A binder for this site on a bacterial AMMECR1 domain-containing protein has to satisfy several kinds of chemistry at once. Nonpolar side chains need covering, exposed backbone needs hydrogen-bond partners, and acidic and basic residues lie close by. All structures and binding effects described here are computed, not measured.

The target sequence is: MNDIPAGARETLIDMARGAIERQFGMTVHHREQATGELAKWLARPGASFVTLTLDGRLRGCIGTLEAYRPLGQDVRDNAVLAAFHDRRFTPLRVAEYPGLHVEVSVLSAPEPMEVTSEADAIRQLRPGVDGVVLTEGSHRATYLPQVWDQLPDPHEFLSTLREKAGLAPDRWGPDTRLARYAVTAFEDTR

The starting design, a 66-residue minibinder, is: MNETQKFLSSLSDEQREKLLTFVLFSGLGPDDEGRFVNLFSGDDDVDENYDQYFKWMKRIFKRIFR

Predicted structure:
Amino acid sequence: MNDIPAGARETLIDMARGAIERQFGMTVHHREQATGELAKWLARPGASFVTLTLDGRLRGCIGTLEAYRPLGQDVRDNAVLAAFHDRRFTPLRVAEYPGLHVEVSVLSAPEPMEVTSEADAIRQLRPGVDGVVLTEGSHRATYLPQVWDQLPDPHEFLSTLREKAGLAPDRWGPDTRLARYAVTAFEDTR
Amino acid sequence: MNETQKFLSSLSDEQREKLLTFVLFSGLGPDDEGRFVNLFSGDDDVDENYDQYFKWMKRIFKRIFR
Repeated sequence: MNDIPAGARETLIDMARGAIERQFGMTVHHREQATGELAKWLARPGASFVTLTLDGRLRGCIGTLEAYRPLGQDVRDNAVLAAFHDRRFTPLRVAEYPGLHVEVSVLSAPEPMEVTSEADAIRQLRPGVDGVVLTEGSHRATYLPQVWDQLPDPHEFLSTLREKAGLAPDRWGPDTRLARYAVTAFEDTR
Repeated sequence: MNETQKFLSSLSDEQREKLLTFVLFSGLGPDDEGRFVNLFSGDDDVDENYDQYFKWMKRIFKRIFR
């Protein structure tokens, strides 16, 4: 799932923008339908985030962490949610749309980390790179890679991730499991 | 206004934006009632996990902003 097809940026951005434009009742001019490898890639289950900025400031951001629907559908739905249903913000107004910047981020499927201890996990984690899922029994939590910007120390990163999962901040036991995933961002060039 | 909304309204605009962006990158998102839910585990765990996520969010604020 690390092979991103040619044309992905343009197509993902067009899909996100088209979904928003339809909510405003705009006439969405047809773009060429995705074909070949791109069409197959968009049809696979995929997880995405859509991030909207206006004047360099966050305007909405909604996403999916675990894939359950085709990537293309996930992008369109998250775009609508980010624009109109992010409770941190009022719904996007049509007057704001010309200045809107759109970013679509695609998440890879989490892959189990083979770790022998907390110290080993800390050695393997890559600050600024890894999204991390922590699981222990019924306790589960994740951080996207952007969290490293605020928590660059892997020890604090894991400590606060355990707290988010409802575990003691220093908890490490035989049932502790980590998985990591990557995020690829595609920015609107306008 | 619930405890999360009261806490968030006490912050400066800049602090609130930074904290909520961090919260989103931790896999939480708003529901129709303005509460945060765990995007990773599904929407219906709101009341079961609400206090846990509020406590965690306050701890994160202290670490980000001292």

Each variant is made from, and compared with, the best design so far, called the parent sequence.

The binder is first changed by I60R, in helix 3, where the isoleucine rests against target T160. What follows for predicted binding is impairment, and the parent sequence stands. The variant cannot be placed reliably on the target, so its contacts are unknown. A long, charged side chain may be a poor substitute in a small nonpolar contact.

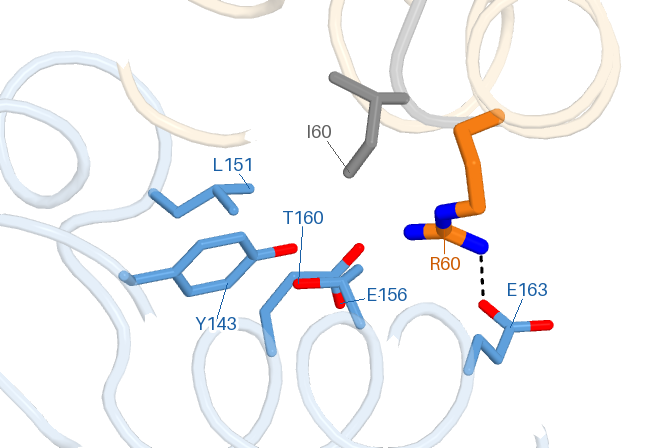
I60R, with the old side chain in gray, the new one in orange, and target Y143, L151, E156, T160 and E163 in blue. These views use one predicted model apiece and draw its polar contacts as dashes; the text goes by what most predictions agree on, which may be fewer bonds.

K18S shortens a helix 2 lysine that only grazes target Q150. What it does, basically, is reduce predicted binding, so the lysine stays. No dependable bound structure emerges. The lysine's reach or its greater helix propensity could matter, but so faint a contact explains little.

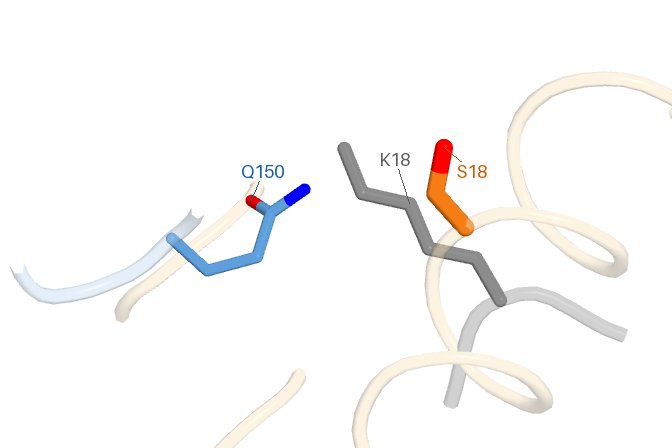
K18S, shown with target Q150.

F22Y adds a hydroxyl to a helix 2 ring that lies against target Y143, V147, Q150 and L151. Bearing this mutation, the binder probably binds less strongly in the prediction, and the parent sequence is unchanged. Its placement on the target is uncertain. This largely nonpolar patch may have little room for an extra polar group.

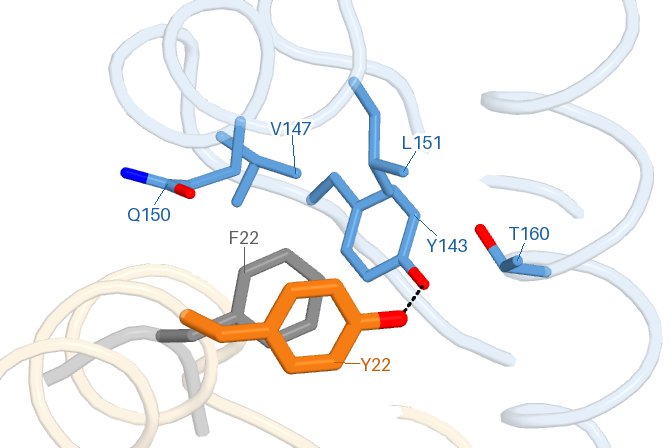
F22Y among target Y143, V147, Q150 and L151.

I60Y puts an aromatic ring in place of the binder's isoleucine beside target T160. After this mutation, the binder is predicted to hold on more loosely than the parent sequence does, and I60 is retained. Again there is no trustworthy pose. Arginine and tyrosine are both larger and more polar than isoleucine, which suggests that the position suits a compact hydrophobic residue.

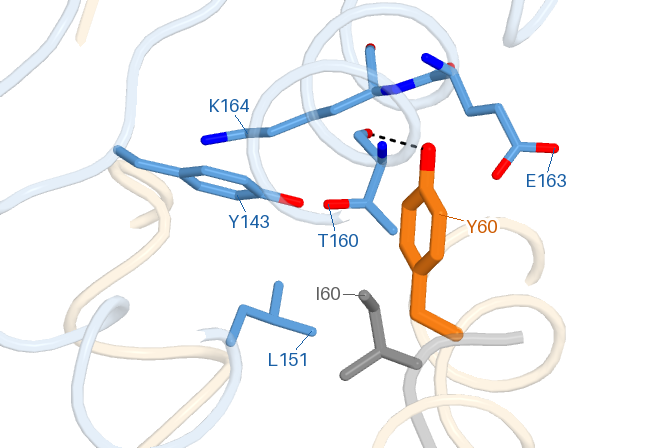
I60Y with target Y143, L151, T160, E163 and K164.

The binder is changed by D32K, reversing the charge of a loop residue that brushes target R87. What follows for predicted binding is a large enhancement, and this variant becomes the parent sequence. K32 only skims target R87, R88 and T90, but the binder shifts: its K18 now leans on target Q150, its D31 meets target R88, and its S41 hydrogen-bonds to the backbone of target G63. Charge alone would argue against a lysine near arginines, so the benefit may come from the repositioning.

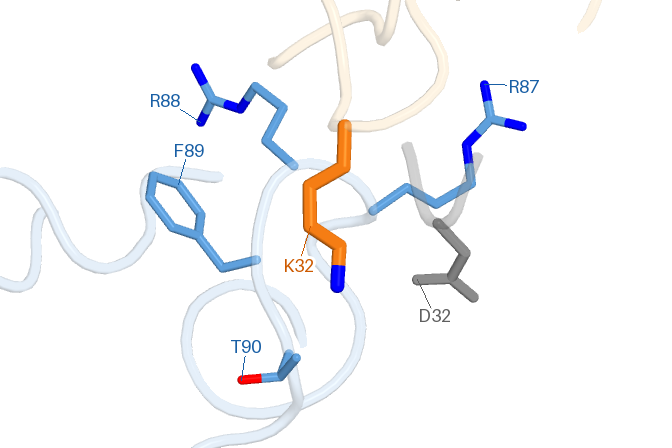
D32K near target R87, R88, F89 and T90, with the old binder laid onto the new pose.

F22W enlarges the binder's ring that touches target Y143, V147, Q150 and L151. What it does is sharply reduce predicted binding, and it is dropped. Tryptophan reaches the same residues, and some contacts form elsewhere, but binder K18, F25 and S26 lose their packing against target Q150, L144 and K164, respectively. The bulkier ring seems to disturb the seating of helix 2.

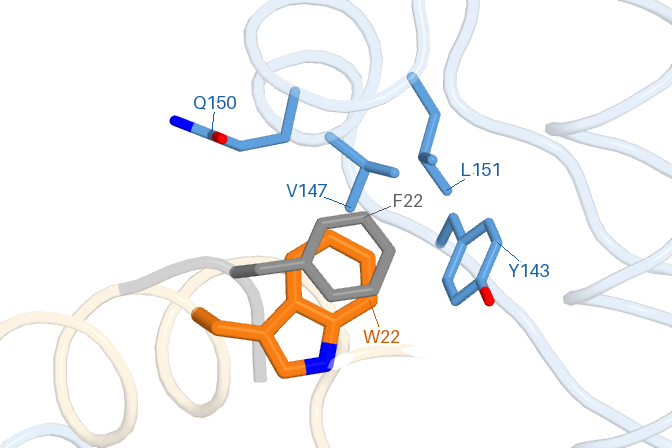
F22W with target Y143, V147, Q150 and L151.

L39D puts an acid in place of a loop leucine that lies against target R88 and forms a backbone-to-backbone hydrogen bond with target G63. Bearing it, the binder is expected to bind far less strongly, so the leucine is kept. D39 finds no lasting partner, and the binder moves, making other contacts around target R87 and F89. The leucine probably holds the loop in position for backbone pairing, a job that a charge complementary to arginine does not take over.

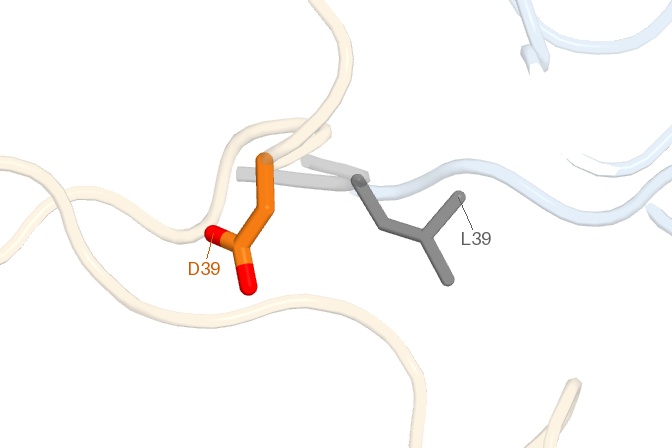
L39D, with the old binder laid onto the new pose and no target residue near enough to draw.

R59K exchanges one basic residue for another in helix 3, where the arginine forms a salt bridge with target E163. Afterward, the modelled binder holds on about as tightly as the parent sequence, which remains in place. Lysine makes the same salt bridge, suggesting that either positive group can serve.

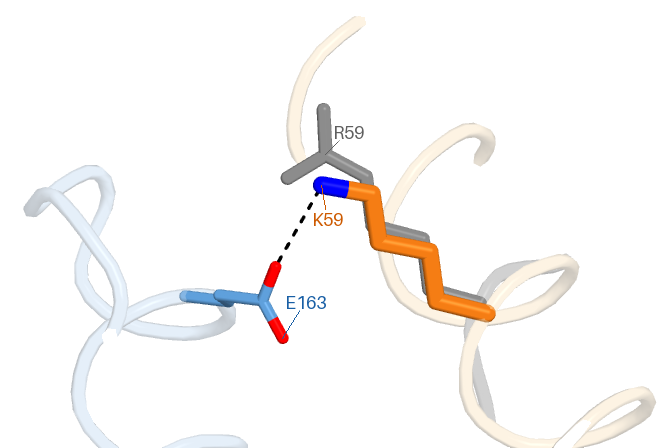
R59K, shown with target E163.

The binder is changed by F22L, removing the aromatic ring that contacts target Y143, V147, Q150 and L151. The computed result is enhanced binding, and F22L joins D32K in the parent sequence. Leucine keeps the contacts with target Q150 and L151, while binder R59 gains packing against target E163. A smaller, branched side chain may let the helices settle more comfortably, even though it touches less of the target.

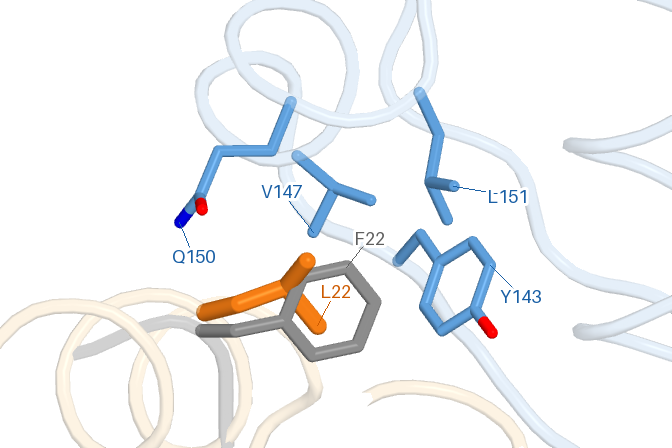
F22L among target Y143, V147, Q150 and L151.

R63K alters a helix 3 arginine that forms a salt bridge with target E156 and rests on target T160. What it does, basically, is leave predicted binding as it was, and it is not carried forward. Lysine retains the T160 contact but loses the salt bridge, which therefore appears to contribute little.

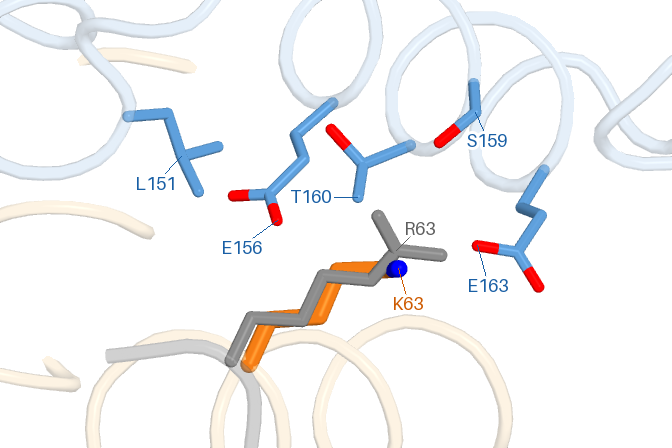
R63K with target E156, S159, T160 and E163.

F25M replaces a helix 2 phenylalanine that covers target L144 and Q146 and pairs its backbone with that of L144. Bearing methionine, the binder is predicted to bind much less strongly, so F25 stays. The backbone hydrogen bond and the Q146 contact survive, but packing against L144 disappears, as does the contact of binder L22 with target L151. The broad ring likely offers a surface that a slender, flexible chain cannot match.

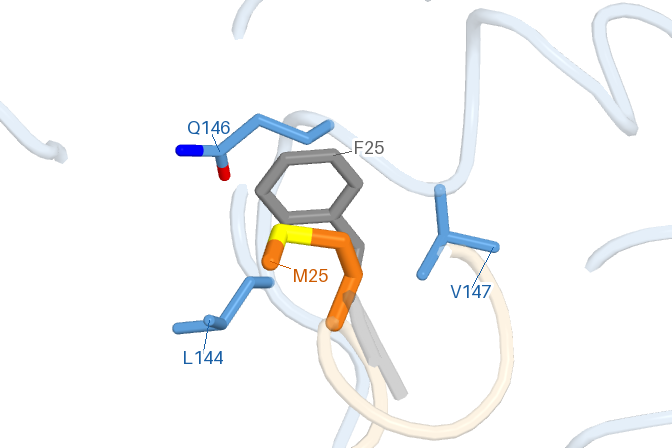
F25M beside target L144, Q146 and V147.

F40L shrinks a binder loop residue that spans target T64, L65, T142 and L144. After this mutation, the binder's computed hold is looser than that of the parent sequence, and the variant is set aside. Leucine touches only target G63 and L65. It apparently lacks the reach to bridge both stretches of the target chain.

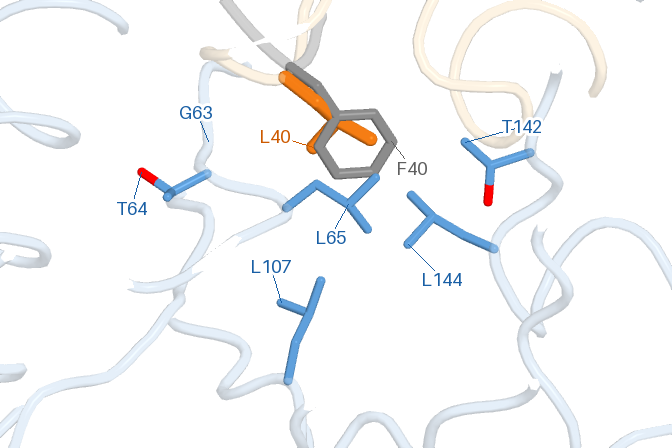
F40L with target G63, T64, L65, T142 and L144.

The binder is changed by L39S, placing a small polar residue where leucine pairs with the backbone of target G63. What follows for predicted binding is severe impairment, and L39 remains. Serine hydrogen-bonds to target R88, but the backbone pairing is lost, the pose shifts, and binder F40 leaves target T64. As with aspartate, a polar side chain seems unable to keep this loop seated.

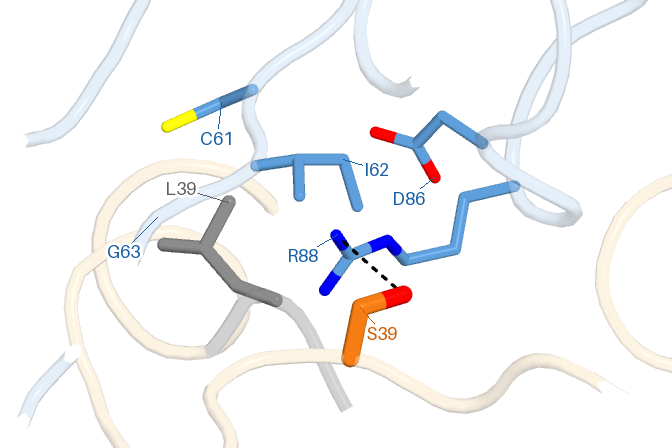
L39S near target C61, I62, G63, D86 and R88.

L22M puts a longer, unbranched side chain at the binder's contact with target Q150 and L151. Its effect is to cut predicted binding steeply, and the parent sequence keeps leucine. Methionine touches both residues and also target V147, but the binder shifts and its K18 loses a backbone hydrogen bond with target Q150. Taken with the aromatic residues tried here, this suggests that compact shape matters more than added contact.

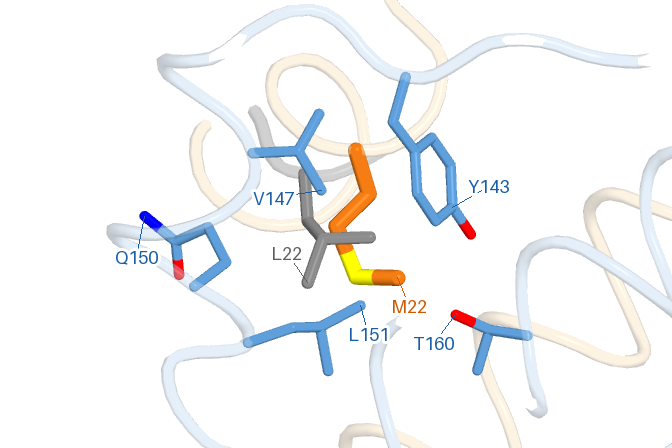
L22M among target Y143, V147, Q150 and L151.

P30V replaces a proline in the binder's first strand that makes only glancing contact with target R88. Bearing valine, the binder is predicted to bind more strongly, and the mutation is kept. Valine has the same marginal contact, while binder F36 gains a backbone hydrogen bond with target R87. Binder L24 loses its contact with target L58, and binder R63 its salt bridge with target E156. Valine suits strands and restores a backbone NH, so it may help through the binder's own structure, though the contacts do not settle this.

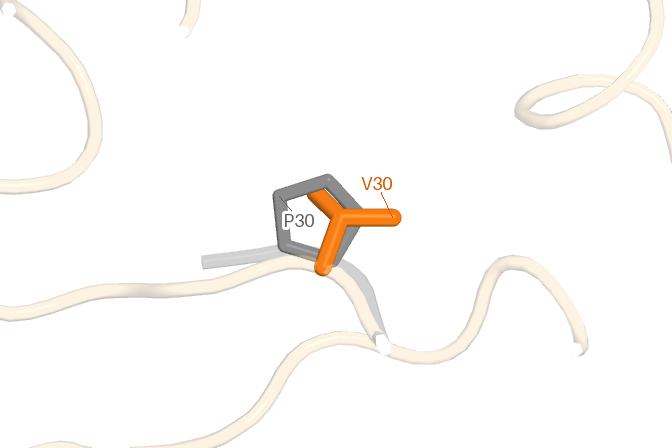
P30V, with no target residue near enough to draw.

The best design overall is F22L/P30V/D32K, predicted to bind far better than the start, with a confidently modelled interface. Its sequence is: MNETQKFLSSLSDEQREKLLTLVLFSGLGVDKEGRFVNLFSGDDDVDENYDQYFKWMKRIFKRIFR

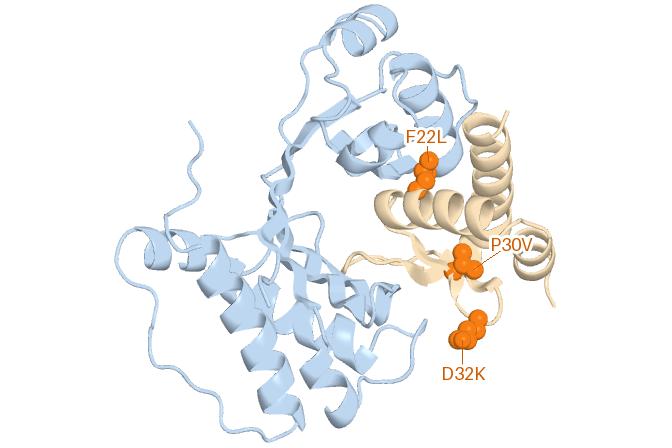
The final complex, with the target in pale blue, the binder in pale orange and the side chains of F22L/P30V/D32K as orange spheres.

The predictions favor nonpolar side chains sized to each part of this target. On the binder, that means leucine at 22 against target V147, Q150 and L151, phenylalanines at 25 and 40 around target L144, isoleucine at 60 on target T160, and leucine at 39, where the backbone pairs with target G63. Binder S26 and W56 also engage target Y143 and K164, although no variant tests them. Near target R87 and R88, valine at binder position 30 and lysine at 32 are favored, apparently for indirect reasons, while positions 59 and 63 accept either arginine or lysine. The changes to avoid are aromatic residues or methionine at 22, small polar residues at 39, large polar ones at 60, and loss of the rings at 25 and 40.